Scientist: The target is an OmpA-like domain-containing protein from Acetobacteraceae: MLKRGFGLSVLILSFATIAVAQEPVPSGKQITRACAGDVDRFCPGVAPGGGRLKACMKKHMSQLSASCFDTLMSALSVLYTLKSDMLFPPGGWQLSDAGKAAIAGIARKLAPTQEHMLYVSGFTDSTPIGPELAAQGIPSNVVLSQRRADEVMHFLISQGVRPNLIAAKGFGDADPIASNATPEGRAENRRVELSLHPL

The starting nanobody, numbered sequentially, is: QVQLVESGGGLVQAGGSLRLSCAASGSTFSSDIMGWYRQAPGKQRELVATINSEGYTNYADSVKGRFTISRDNAKNTVYLQMNSLKPEDTAVYYCRHFKIRERGFRSYWGQGTQVTVSS

The predicted pose of the binder on its target:
Amino acid sequence: MLKRGFGLSVLILSFATIAVAQEPVPSGKQITRACAGDVDRFCPGVAPGGGRLKACMKKHMSQLSASCFDTLMSALSVLYTLKSDMLFPPGGWQLSDAGKAAIAGIARKLAPTQEHMLYVSGFTDSTPIGPELAAQGIPSNVVLSQRRADEVMHFLISQGVRPNLIAAKGFGDADPIASNATPEGRAENRRVELSLHPL
Amino acid sequence: QVQLVESGGGLVQAGGSLRLSCAASGSTFSSDIMGWYRQAPGKQRELVATINSEGYTNYADSVKGRFTISRDNAKNTVYLQMNSLKPEDTAVYYCRHFKIRERGFRSYWGQGTQVTVSS
Repeated sequence: MLKRGFGLSVLILSFATIAVAQEPVPSGKQITRACAGDVDRFCPGVAPGGGRLKACMKKHMSQLSASCFDTLMSALSVLYTLKSDMLFPPGGWQLSDAGKAAIAGIARKLAPTQEHMLYVSGFTDSTPIGPELAAQGIPSNVVLSQRRADEVMHFLISQGVRPNLIAAKGFGDADPIASNATPEGRAENRRVELSLHPL
Repeated sequence: QVQLVESGGGLVQAGGSLRLSCAASGSTFSSDIMGWYRQAPGKQRELVATINSEGYTNYADSVKGRFTISRDNAKNTVYLQMNSLKPEDTAVYYCRHFKIRERGFRSYWGQGTQVTVSS
């Protein structure tokens, strides 16, 4: 009898393809139902659209009723955080095979029922762009992160995400989620986030 | 990274009281919202209470008048005082930290502490 298994690590799915488990995203009807009283109380007369109601509600986030607060937190939470070191080569923005596999998996979950704008947000650590990348037309972390977010967005579209319901933006080293003073914290800050903004 | 550690859970008779604590490390409370959630067996996790950095609070209807959330920013600790406990309050209680960002929110969960209210 041949032995089961062999010494190849190919069967180990050690790819950290999805960093964060997510709660269900609430529908627009659920948000409206949960928040109508709070909108009337805190944001009277604010016209819907253009992000104006979202901006007003964000100012009052800590004052909202428990039901509205929880519903909005679920709707505004980051759905997926993807580490850039898994997605891209150092200083690059071309997706790796592991990156493509992870993003394809996400697209299969999101695209069939997508109703809300999907935002692809690129982030770096605080390490300044070196002269080699600057000479290649990448003068800043904002530009690098934009190129990376664009590449993720284009691949999501190729995997079935609707082009009119997705946008990409690079934020450079803004909004760190860990310390830039340590290698581990910098690795966490090098990321692409996927989020929904139903308001 | 933010780490949250809940404590103070246990077994208590109906009508009794418990005080839960949630100690946070790796963040400041100055611009953050803290919350308590609970999950009863076979049910979805639900929001119980929130408190912001200025001390403004909100409560689920089911706990208003019985539960009080408070915070001690010097100790990076949030508390949930639970009075007039009912068997329906039996759940694992979780602390949650909300960090407000330019684009959405990031949150962190504690490990949970069991509260059991016997009839």

Colleague: All structures and binding outcomes here are computed predictions, not measurements.

Scientist: Is binding impaired by N58L/R103S/F105I?

Colleague: No, it's predicted to be greatly enhanced, so this becomes the working design. In CDR2, L58 trades a hydrogen bond to target L64 for nonpolar contact with target A66 and F69. In CDR3, S103 lies against target F123 and F171, and its backbone bonds to target S195. I105 gains backbone hydrogen bonds with target L76 and V78. The binder also shifts, so no single mutation can take the credit.

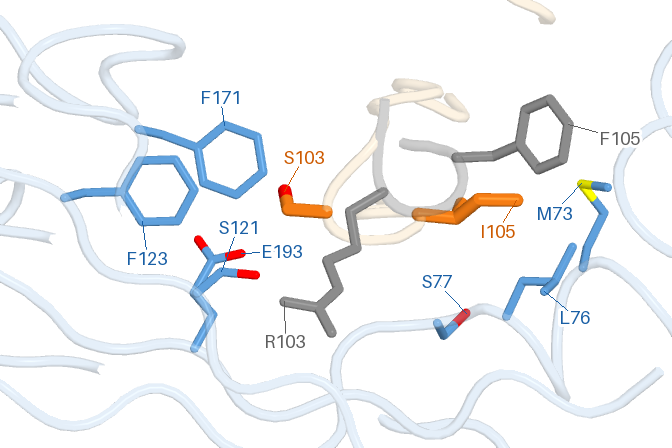
R103S and F105I near target M73, L76, F123 and F171, with old side chains gray, new ones orange and target residues blue. Dashes in these pictures mark polar contacts in a single prediction; a bond that most other predictions lack is treated as absent in the text.

Scientist: Would I33M/L58A/R101D be a gain or a loss?

Colleague: A large predicted loss, with no reliable placement of the binder. I33, in CDR1, and L58 both touched target F69, and alanine offers less surface. Aspartate replaces the CDR3 arginine that paired with target E193 near D175, so repulsion may contribute.

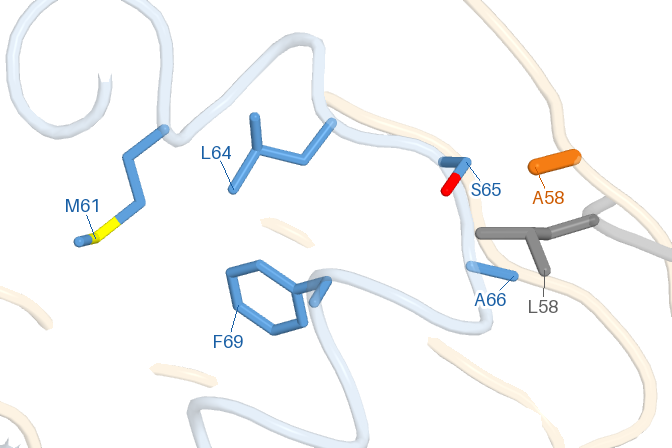
L58A near target M61, L64, A66 and F69.

Scientist: Rank E102L/S107R against the working design.

Colleague: The working design is expected to bind far more strongly. E102 formed a salt bridge with target K169 and touched F171; in the shifted complex, L102 meets target T81 instead. Position 107, in CDR3, previously had no stable partner and now reaches target D70 and S74. The rearrangement may cost more than those contacts return.

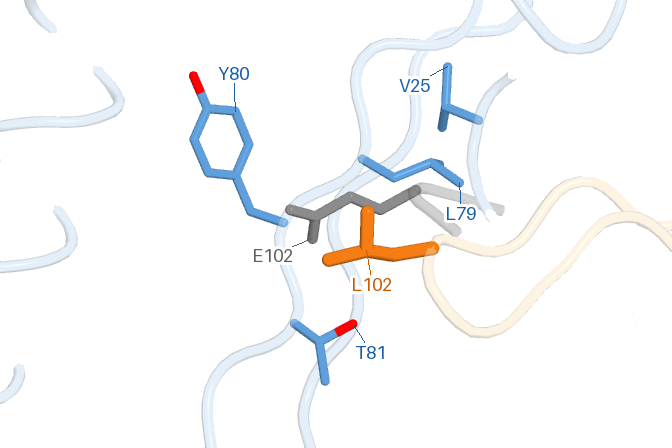
E102L near target L79, Y80 and T81, with the old binder superimposed on the new pose.

Scientist: How does F98I/E102P/I105F affect the bound state?

Colleague: It's predicted to be strongly destabilised, and no dependable arrangement emerges. F98 had rested on target F69 and M73. Proline removes the charge facing target K169 and restricts the backbone, which might distort CDR3, but the three effects can't be separated.

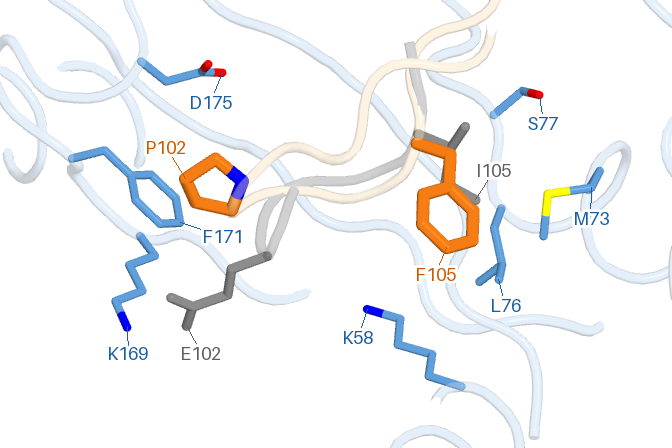
I105F and E102P near target M73, L76, K169 and F171.

Scientist: What happens to binding with I105F/S107R?

Colleague: It's predicted to deteriorate sharply. F105 keeps the backbone bonds to target L76 and V78 and adds contact with M61, while R107 forms a salt bridge with target E23. The binder shifts, but these favourable-looking contacts don't explain the loss.

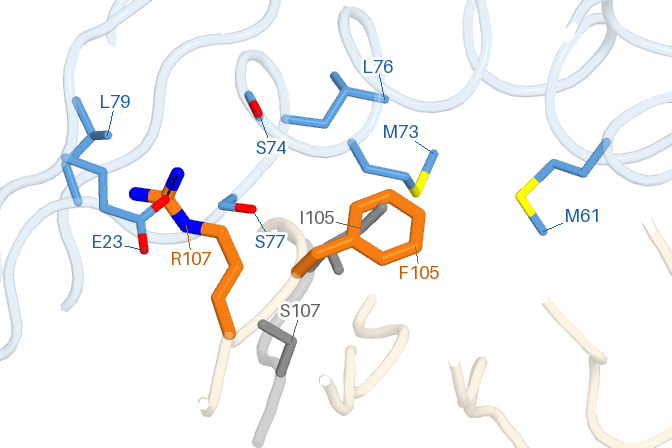
I105F and S107R near target E23, M61, L76 and S77.

Scientist: Is Y59K/R96W/G104Q a favourable change?

Colleague: No, the prediction is very unfavourable, leaving the binding geometry uncertain. All three original residues only grazed the target: Y59 at A66, R96 at E23 and D70, and G104 around V78 and S195. Glycine may be needed for space or backbone flexibility, though either other mutation could be responsible.

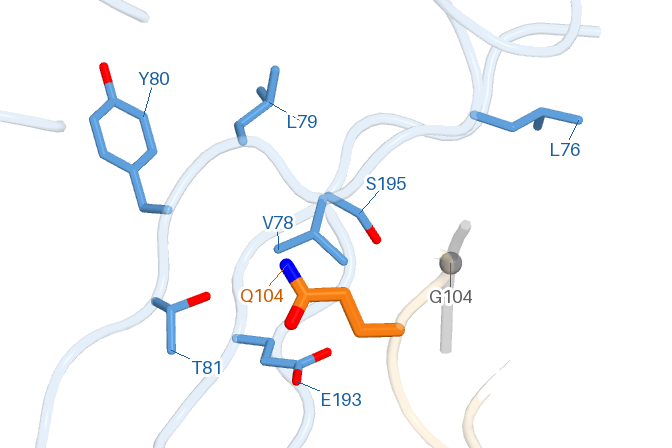
G104Q near target L76, V78 and S195, with the variant superimposed on the earlier pose.

Scientist: Does L58R/R101Y impair binding?

Colleague: No, predicted binding is about the same, and the working design stays. R58 still touches target A66 and F69 and adds hydrogen bonds to the target backbone at M61, S62 and L64. Y101 loses the salt bridge with target E193 but lies against D175 and I177. The binder's E102 also loses target K169, so gains and losses may cancel.

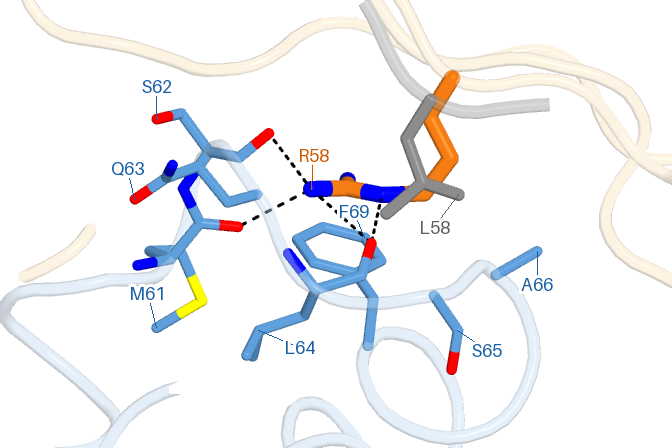
L58R near target M61, S62, L64, A66 and F69.

Scientist: Gain or loss for L58V/R101S/S103P?

Colleague: A predicted loss. The shorter V58 keeps target A66 but no longer reaches F69. S101 hydrogen-bonds to target D175 in place of the salt bridge with E193. Proline has no backbone NH to donate, and position 103 loses its bond to target S195, bonding to H197 instead. Any of these could contribute.

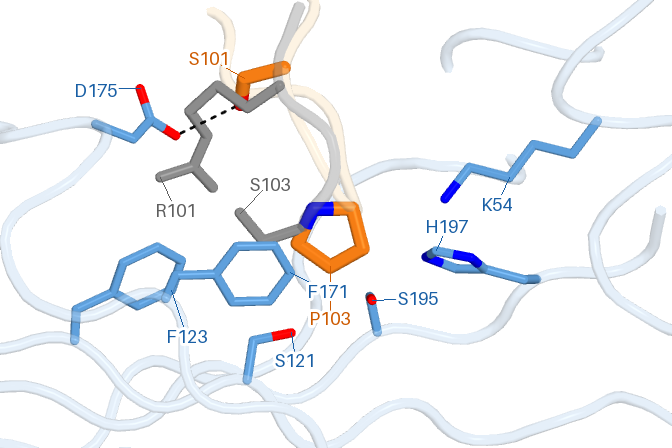
S103P and R101S near target F171, D175, S195 and H197.

Scientist: Which binds more strongly, R101I/Y108V or the working design?

Colleague: The working design, by a wide predicted margin. I101 touches target D175 but can't pair with E193, and the binder's R106 loses its bond to target T81 as the complex shifts. Position 108 has no lasting target contact either way. The Y101 design tolerated losing the same charge, so isoleucine's shape or an indirect effect of V108 may matter.

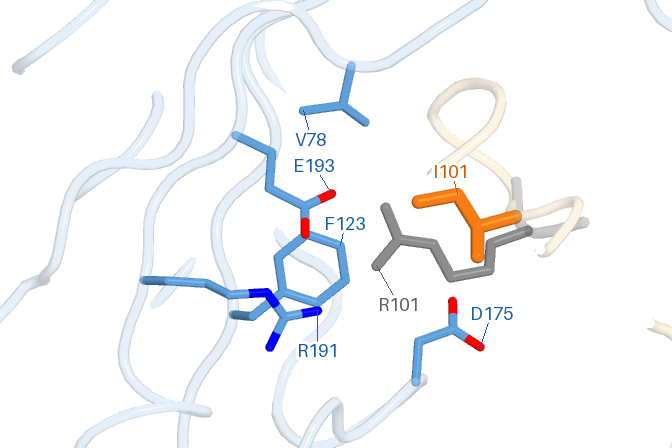
R101I near target D175, R191 and E193.

Scientist: What's the impact of S103Y/I105Y on the bound state?

Colleague: Strong destabilisation is predicted. Y103 gives up target F123 and the backbone bond to S195, lying against Y119, K169 and F171. Y105 retains its backbone bonds and adds target M61. The starting R103 also lay toward target Y119, which suggests that large residues can't sit where serine does.

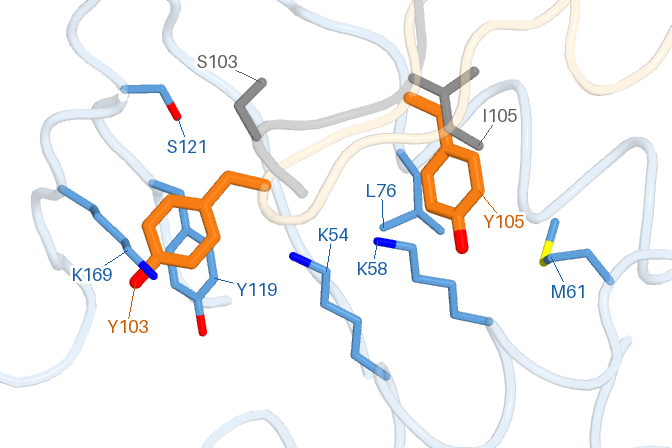
S103Y and I105Y near target M61, L76, Y119 and K169.

Scientist: What happens when the binder carries I33Y/S107R?

Colleague: Predicted binding improves, making this the working design. I33 touched only target F69; the tyrosine also covers M61 and M73 and hydrogen-bonds to the S62 backbone. R107 forms a salt bridge with target E23 and hydrogen bonds with S74 and S77. An aromatic ring plausibly suits that nonpolar patch, but R107 also appeared in two losing designs, so its value may depend on accompanying mutations.

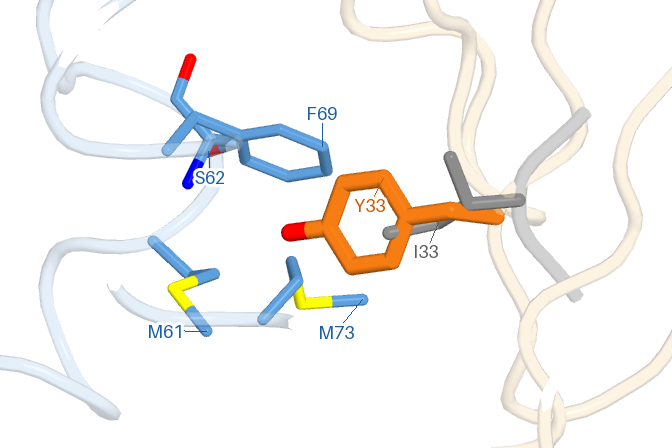
I33Y near target M61, S62, F69 and M73.

Scientist: Is N52F/F98N/R101K favourable?

Colleague: No, it's predicted to be much worse, with no trustworthy docking. In CDR2, a bulky ring replaces N52, which only brushed target S62. Polar asparagine replaces the ring on target M73. Lysine keeps the charge that faced target E193, but that doesn't preserve the complex.

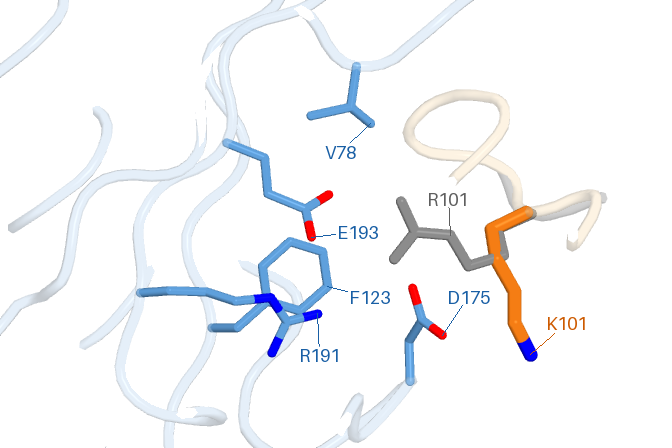
R101K near target D175, R191 and E193.

Scientist: Is binding impaired by E102R/R106L?

Colleague: Yes, according to the prediction. R102 swaps a salt bridge with target K169 for one with D175. In CDR3, L106 touches target V78 and I177 but can't make arginine's hydrogen bond to T81 or salt bridge with E193. Losing those is a plausible cause, though it isn't isolated.

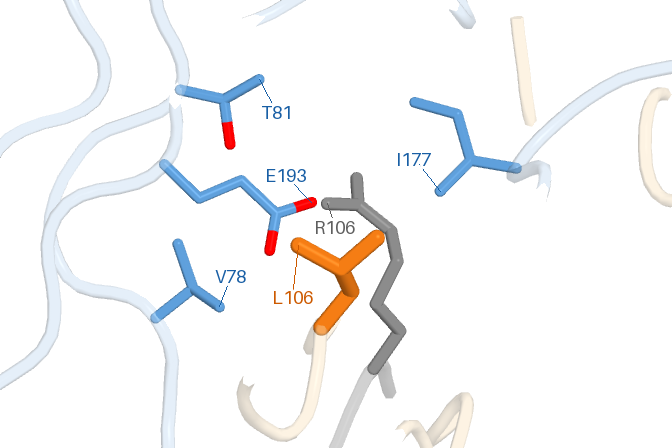
R106L near target V78, T81, I177 and E193.

Scientist: Would F98Y/E102L/I105F be a gain or a loss?

Colleague: A predicted gain, and it becomes the working design. Y98 stays on target M73. L102 gives up the salt bridge with target K169, but lies against F123, F171 and D175, with backbone bonds to D175 and L199. F105 keeps its backbone bonds and also reaches target L199. The binder's R101 switches its salt bridge from target E193 to D175. Both L102 and F105 appeared in earlier losses, so their nonpolar packing seems to pay only in a suitable setting.

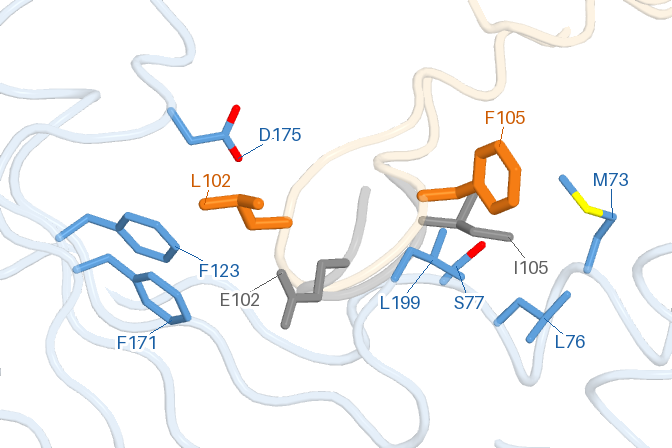
I105F and E102L near target M73, F123, F171 and L199.

Scientist: Rank Y56Q/L102V/G104L against the working design.

Colleague: The working design is predicted to be far stronger. In CDR2, Q56 makes closer contact with target S62. But V102 retains only target D175, losing both phenylalanines and its backbone bonds. L104 presses against target V78, S195 and H197, while the binder's S103 loses its bonds to target E193 and S195. Crowding at 104 would fit both this and the G104Q design.

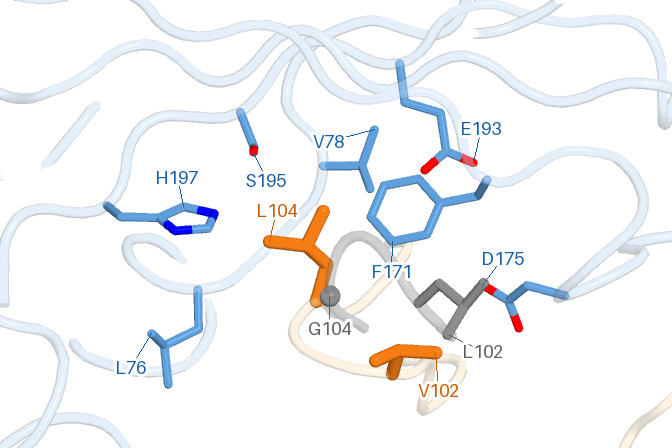
L102V and G104L near target V78, F171, D175 and S195.

Scientist: Which design is best overall?

Colleague: The one carrying I33Y/N58L/F98Y/E102L/R103S/S107R, with phenylalanine restored at 105. It's predicted to bind far better than the start, with a confidently modelled interface: QVQLVESGGGLVQAGGSLRLSCAASGSTFSSDYMGWYRQAPGKQRELVATINSEGYTLYADSVKGRFTISRDNAKNTVYLQMNSLKPEDTAVYYCRHYKIRLSGFRRYWGQGTQVTVSS

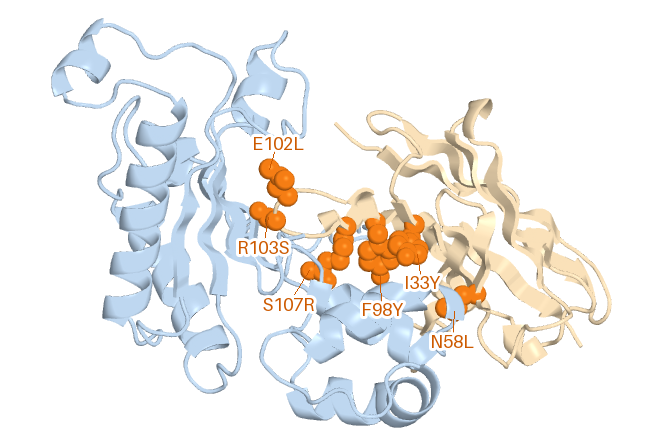
The whole final complex, with the target pale blue, the binder pale orange and side chains that differ from the start as orange spheres.

Scientist: What does this target want from a binder?

Colleague: The predictions favour nonpolar cover on its helical patch at A66, F69 and M73. The binder supplies aromatics at 33 and 98, framework L47, and a side chain at 58 long enough to reach target F69. Framework Y37 hydrogen-bonds to target D70.

In CDR3, they favour leucine at 102 against target F123 and F171, small serine at 103 near target S195, glycine at 104, and a hydrophobic residue at 105 whose backbone pairs with target L76 and V78. Arginines at 101, 106 and 107 meet target D175, E193 and E23 respectively, although tyrosine at 101 was tolerated alongside R58.

They argue against bulk at 103 or 104, proline at 102 or 103, shortening 58, and losing the ring at 98 or the charge at 106. These mutations all came in combinations, and L102, F105 and R107 each featured in both gains and losses, so the predictions support this set of residues more firmly than any one alone.